The target is a YokE-like PH domain-containing protein from Eubacteriales.

Target sequence: MRGDVEKLLKQDGVHLWQADRNRMEALCGMLAENESVKLVLVGQLNVYYGAVPVPEQINAAVCITDLGILIYGKVWKNEISLRKPWRKLSSFDTSAGKISGVHLALSDAGRKYLFTENYRGRVSEQHKDELEKIKQAYYYTDQE

Starting nanobody, numbered sequentially along the chain: EVQLVESGGGLVQAGGSLRLSCVASGITLGDSLNAWYRQPPGNERDWVATILSELILYADSVKGRFTVSRDNAKNTLYLQMNSLEPEDTATYYCWDQKGKIWGQGTLVTVSS

Predicted structure:
């Protein structure tokens, strides 16, 4: 586990079960050496494109960095890995639910991704505030 | 006991409009992820739109023509369909992620 990711998890008071730890380690393997991780999330992912006969949720981890967004989800043999720089995102929207944590929605290459954080009370409120700061610092800046 | 019931389907001319309703009972839609799907005759069920909190997503084929909304006081999900085309002909289903339940469907037929 990369040290900056481990520090964020400790600050959040998050204990990762083995499967979520494995997903976060997979994300760490995709990070560039000088990439600065700003936020880490675990939760559920929906992916929409074309003919999707059954709505499936996939357990997933997210890293948000100064360079972009990384998402990794795995269920059985099915694997989803996404790495997008800020300038390559068609959209990036966030909100928070009453009974779940923060929500992320983004669009890329004809696919739409919806991520729902596992609810963690006060930590989820901190993550909502951090997401707004991250959007101002990196997303809206790159759109210019 | 948990049930989603779609209504508002029917026969409409191309270019017309319909509003579909999905009334939930035995479960509260609230902050749940809700979606509309459709199944064209003889084809697989396709995703149409999703609403979760303030986030709304549409399939590219319906964006700008369809609008999803939710009335939590009536525990009802809506799909407003405008500028209908024959390719929109399908049975429309609502979905609730919390209950992991489908409605029975409502048929929309768009004639040219």
């Amino acid at each position: 586990m990369r040290g900056d990711v481990e520090k964020l998890l400790k600050q959040d008071g998050v204990h990762l079960w083995q499967a979520d730890r494995n997903r976060m380690e997979a994300l760490c393997g995709m990070l560039a050496e000088n990439e600065s991780v700003k936020l880490v999330l675990v939760g559920q992912l929906n992916v929409y494109y074309g003919a999707v006969p059954v709505p499936e949720q996939i357990n997933a981890a997210v890293c948000i960095t100064d360079l972009g967004i990384l998402i990794y989800g795995k269920v059985w043999k099915n694997e989803i890995s996404l790495r997008k720089p800020w300038r390559k995102l068609s959209s990036f929207d966030t909100s928070a639910g009453k009974i779940s944590g923060v929500h992320l929605a983004l669009s890329d290459a004809g696919r739409k991704y919806l991520f729902t954080e596992n609810y963690r009370g006060r930590v989820s409120e901190q993550h909502k505030d951090e997401l707004e700061k991250i959007k101002q610092a990196y997303y809206y800046t790159d759109q210019e | 006991e948990v049930q989603l019931v779609e209504s508002g389907g029917g026969l409409v001319q191309a270019g017309g409009s319909l509003r579909l309703s999905c009334v939930a009972s035995g479960i509260t839609l609230g902050d749940s992820l809700n979606a509309w799907y459709r199944q064209p005759p003889g084809n697989e069920r396709d995703w149409v739109a999703t609403i979760l909190s303030e986030l709304i997503l549409y399939a590219d084929s319906v964006k700008g023509r369809f609008t999803v909304s939710r009335d939590n006081a009536k525990n009802t999900l809506y799909l407003q369909m405008n500028s209908l085309e024959p390719e929109d002909t399908a049975t429309y289903y609502c979905w609730d992620q919390k209950g992991k339940i489908w409605g029975q469907g409502t048929l929309v037929t768009v004639s040219s």

All structures and binding effects described here are computed predictions, and none is a measurement.

Round 1 substitutes L52F in the binder's CDR2. With it in place, the binder is predicted to fall far short of the starting design. L52 rests against target H103 and L114, whereas the phenylalanine variant yields no reliable bound model. Both side chains are hydrophobic, so the likely problem is fitting a larger, rigid ring onto these strand residues.

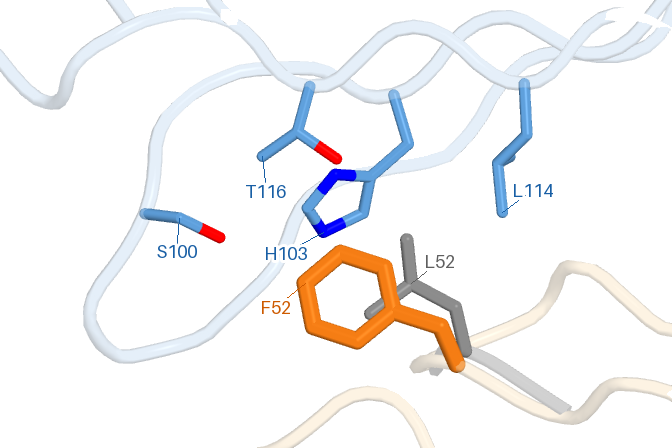
L52F laid onto the earlier design's pose near target H103, L114 and T116, with the old side chain gray, the new one orange and target residues blue. Only one of the repeated predictions is pictured each time, with dashes for its possible hydrogen bonds; the text counts only contacts that most of the models share.

Round 2 makes L33R in CDR1. The target is expected to associate far less readily with this variant than with the starting design. Binder L33 lies against target L114, and with arginine the complex cannot be modelled with confidence. A long, charged side chain is probably a poor partner for that nonpolar surface.

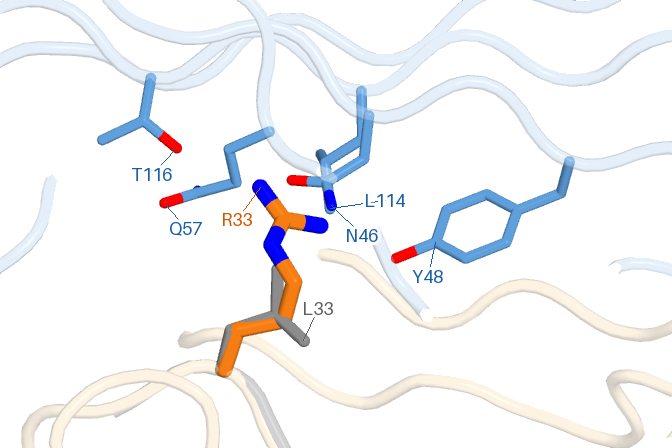
L33R laid onto the earlier design's pose, with target Y48, Q57 and L114.

In round 3, the CDR2 variant E54G shows better predicted binding and becomes the best design so far. Binder E54 only grazes target S95, and glycine makes no lasting contact. Next door, binder S53 trades its hydrogen bond to the backbone of target A96 for one from its own backbone to target S95. Glycine may let the loop settle more comfortably, although removing a little-used charge could also help.

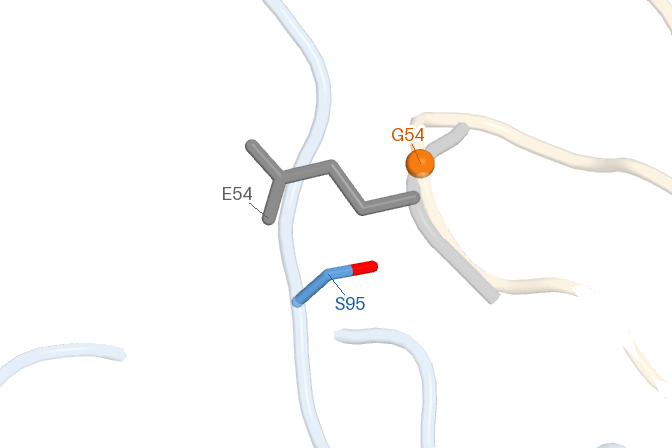
The E54G substitution beside target S95.

Round 4 adds S53I in CDR2, and the binder is then predicted to perform far worse than the best design so far. The backbone hydrogen bond to target S95 survives, and binder L55 even gains contact with target A105. The contacts therefore do not explain the loss. One possibility is that the loop needs a small or polar residue here.

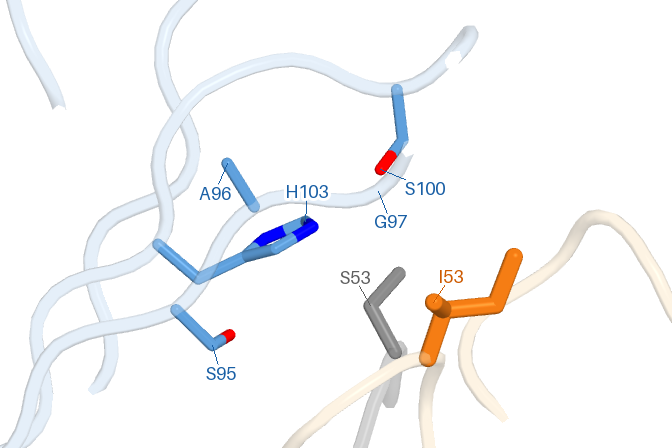
The S53I substitution with target S95, A96, G97, S100 and H103.

Round 5 tests L57Y, also in CDR2. In the prediction, this variant associates far less readily than the best design so far. Binder L57 sits against target A105 and L114, while tyrosine leaves the binder without a dependable placement. This small nonpolar patch may accommodate neither the ring nor its hydroxyl group.

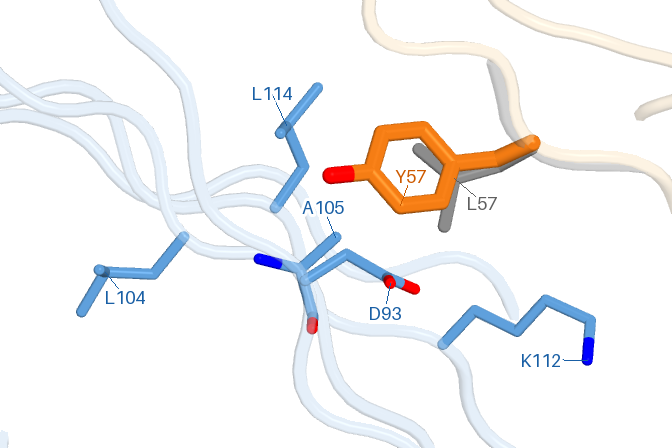
L57Y laid onto the earlier design's pose, with target A105, K112 and L114.

In round 6, the CDR2 variant T50I shows much poorer predicted binding. Binder T50 both leans on target Y48 and forms a hydrogen bond with it, and no convincing complex emerges with isoleucine. The substitution keeps the branched shape but replaces a hydroxyl with a larger nonpolar group, so lost polarity, crowding or both could be responsible.

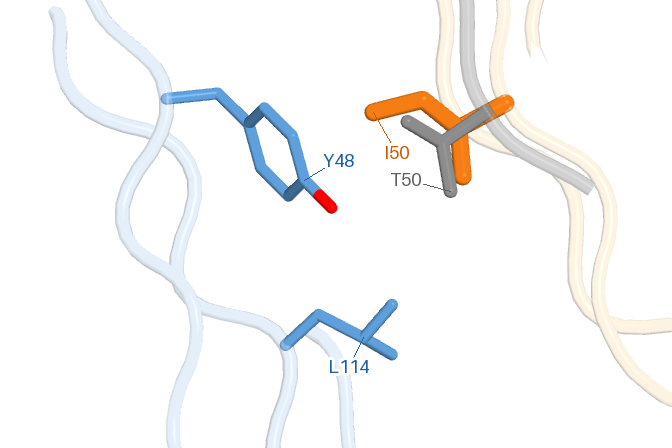
The T50I substitution with target Y48 and L114.

Round 7 moves to CDR3 with Q97N, which is predicted to leave the binder well behind the best design so far. Binder Q97 lies against target Q57, but the asparagine variant has no trustworthy bound arrangement. Asparagine carries the same amide on a chain one carbon shorter, which suggests that reach matters here.

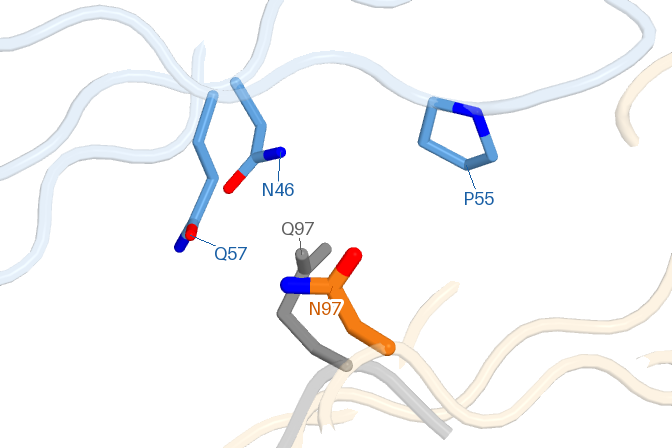
The Q97N substitution with target N46, P55 and Q57.

Round 8 substitutes L52M, and the target is expected to associate with this variant far less readily than with the best design so far. Leucine's fit against target H103 and L114 gives way to an uncertain placement of the whole binder. Methionine is hydrophobic and similar in volume, but unbranched and more flexible. Taken with L52F, this suggests that the site favors leucine's particular shape.

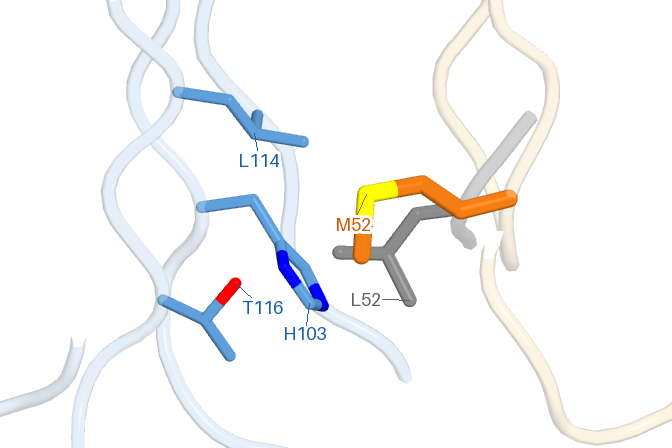
The L52M substitution with target H103, L114 and T116.

In round 9, the Q97Y variant shows much weaker predicted binding. Glutamine touches target Q57, whereas tyrosine produces no reliable model of the complex. Since both a shorter amide and a bulkier aromatic fare badly, the position seems to need glutamine's combination of length, slenderness and polarity.

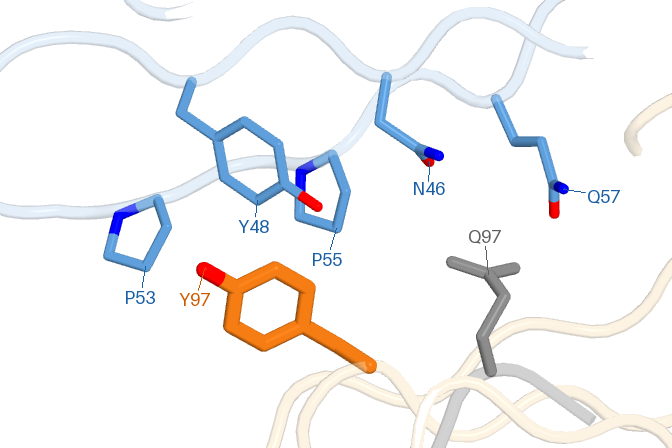
The Q97Y substitution with target N46, Y48, P55 and Q57.

Round 10 introduces L55T in CDR2, with which the binder is predicted to underperform the best design so far. Binder L55 spans target D93, T94, S95 and H103. Threonine keeps the H103 contact, adds a hydrogen bond to it and touches target L114, but loses the stretch from D93 to S95. Binder L52 also gains target T116, and binder S53 hydrogen bonds to target S100 instead of S95. The new interactions apparently do not repay the surface that the smaller side chain leaves uncovered.

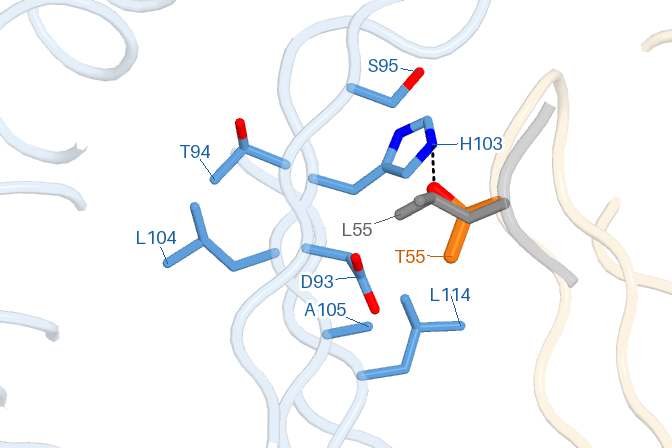
The L55T substitution with target D93, T94, S95, H103 and L114.

Round 11 tests L55I. This variant is expected to associate more readily than the best design so far, and it takes over that role, carrying E54G with it. Isoleucine retains leucine's contacts with target D93, T94, S95 and H103 and extends to target L104, A105 and L114. It branches near the backbone as threonine does, but keeps leucine's nonpolar bulk, which plausibly lets it cover these strands more fully. The backbone hydrogen bond from binder S53 to target S95 disappears, so that bond seems dispensable.

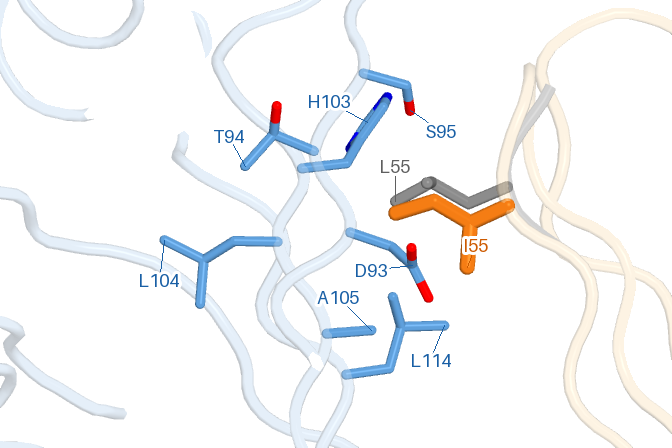
The L55I substitution with target D93, T94, S95, H103, L104, A105 and L114.

In round 12, the CDR1 variant D31E shows essentially unchanged predicted binding and is not carried forward. Binder D31 hydrogen bonds to the backbone of target K98 in the starting design, but by now it merely brushes target I99. Glutamate finds no consistent partner. Lengthening the side chain while keeping its charge probably matters little at the edge of the interface.

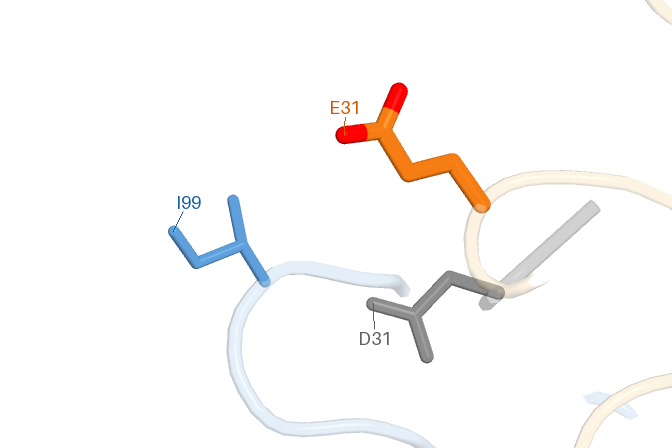
The D31E substitution beside target I99.

Round 13 makes L33I. With it in place, the binder is predicted to outperform the best design so far, and the substitution is kept alongside E54G and L55I. Both leucine and isoleucine rest on target L114, so the contacts alone do not account for the gain. Isoleucine preserves the nonpolar character that arginine lacks, and its different branching may improve the fit or steady the binder's backbone.

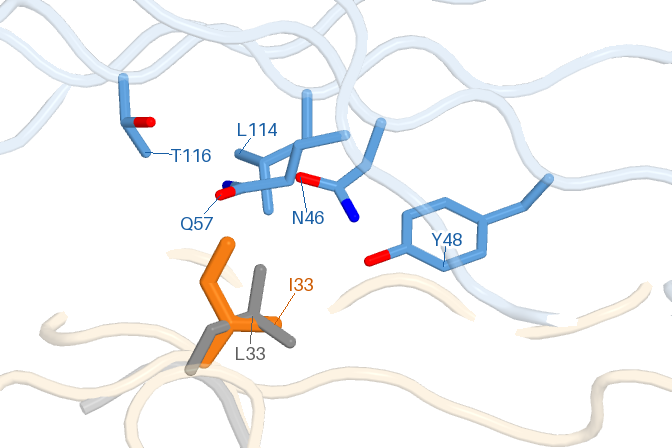
The L33I substitution with target Y48, Q57 and L114.

Round 14 substitutes L57E, giving a variant expected to associate far less readily than the best design so far. Binder L57 now lies against target Y48 and A105. With glutamate, the binder docks differently, and the new side chain meets target Y49 and V52 instead. The original site presumably disfavors a buried charge. As with L57Y, replacing the compact hydrocarbon side chain appears to unsettle the whole complex.

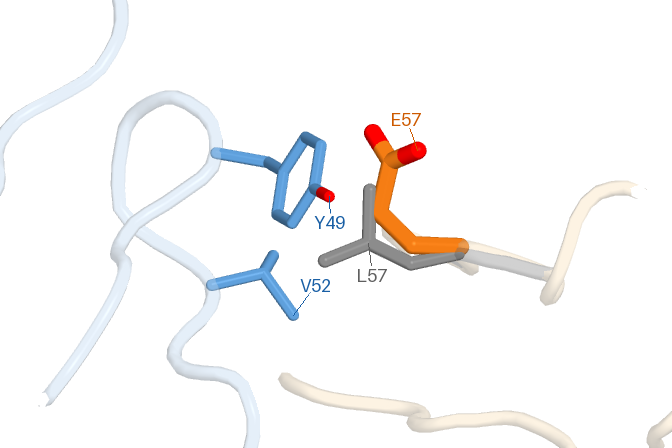
L57E with target Y49 and V52, the old binder laid onto the new pose.

In round 15, the I55Y variant shows far poorer predicted binding. Binder I55 covers target D93 to S95, H103 to A105 and L114, while the tyrosine variant cannot be placed with any certainty. The ring is probably too large for this space. Together, the substitutions at this position point to a narrow size range, with threonine too small or polar and tyrosine too bulky.

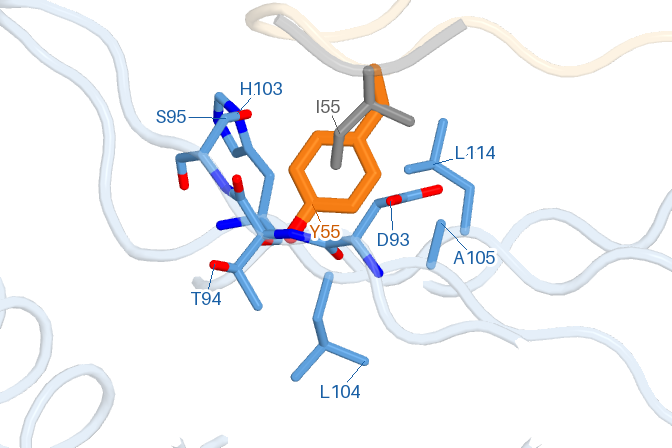
I55Y laid onto the earlier design's pose, with target D93, S95, H103, A105 and L114.

The best design overall is that of round 13, which combines L33I, E54G and L55I. It is predicted to bind far better than the starting design, and its interface is modelled with confidence.

Final sequence: EVQLVESGGGLVQAGGSLRLSCVASGITLGDSINAWYRQPPGNERDWVATILSGIILYADSVKGRFTVSRDNAKNTLYLQMNSLEPEDTATYYCWDQKGKIWGQGTLVTVSS

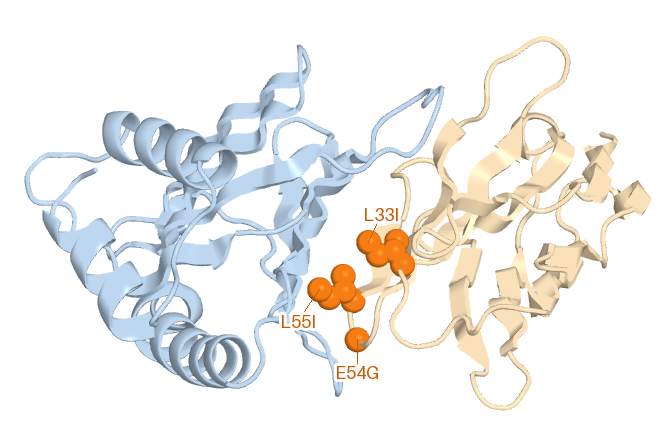
The whole final complex, with the target pale blue, the binder pale orange and the side chains that differ from the start as orange spheres.

Against this target, the predictions favor medium-sized, branched, nonpolar side chains on the strand surface around target H103, A105 and L114. In the binder, that means isoleucine at 33 and 55 and leucine at 52 and 57. Shape counts as well as hydrophobicity, since isoleucine improves on leucine at 33 and 55 and methionine cannot replace it at 52. The adjoining loop does best with small residues, S53 and G54, while position 31 accepts either acidic side chain.

The predictions also favor keeping binder T50 and Q97. In the final model, T50 touches target Y48 without the earlier hydrogen bond, so its size may matter as much as its hydroxyl. Q97 lies against target Q57 and hydrogen bonds to target N46.

The rest of the modelled interface comes from positions that no round varies, so their preferences are untested. Binder Y37, W95 and W102 gather around target P55, and binder W47 rests on target Y48 and K112. Binder D60 forms a salt bridge with target K112, and the backbone of binder R45 hydrogen bonds to that of target V52.

The changes the predictions disfavor are aromatic rings at binder positions 52, 55, 57 and 97, charges at 33 and 57, added nonpolar bulk at 50 and 53, and shorter polar side chains at 55 and 97.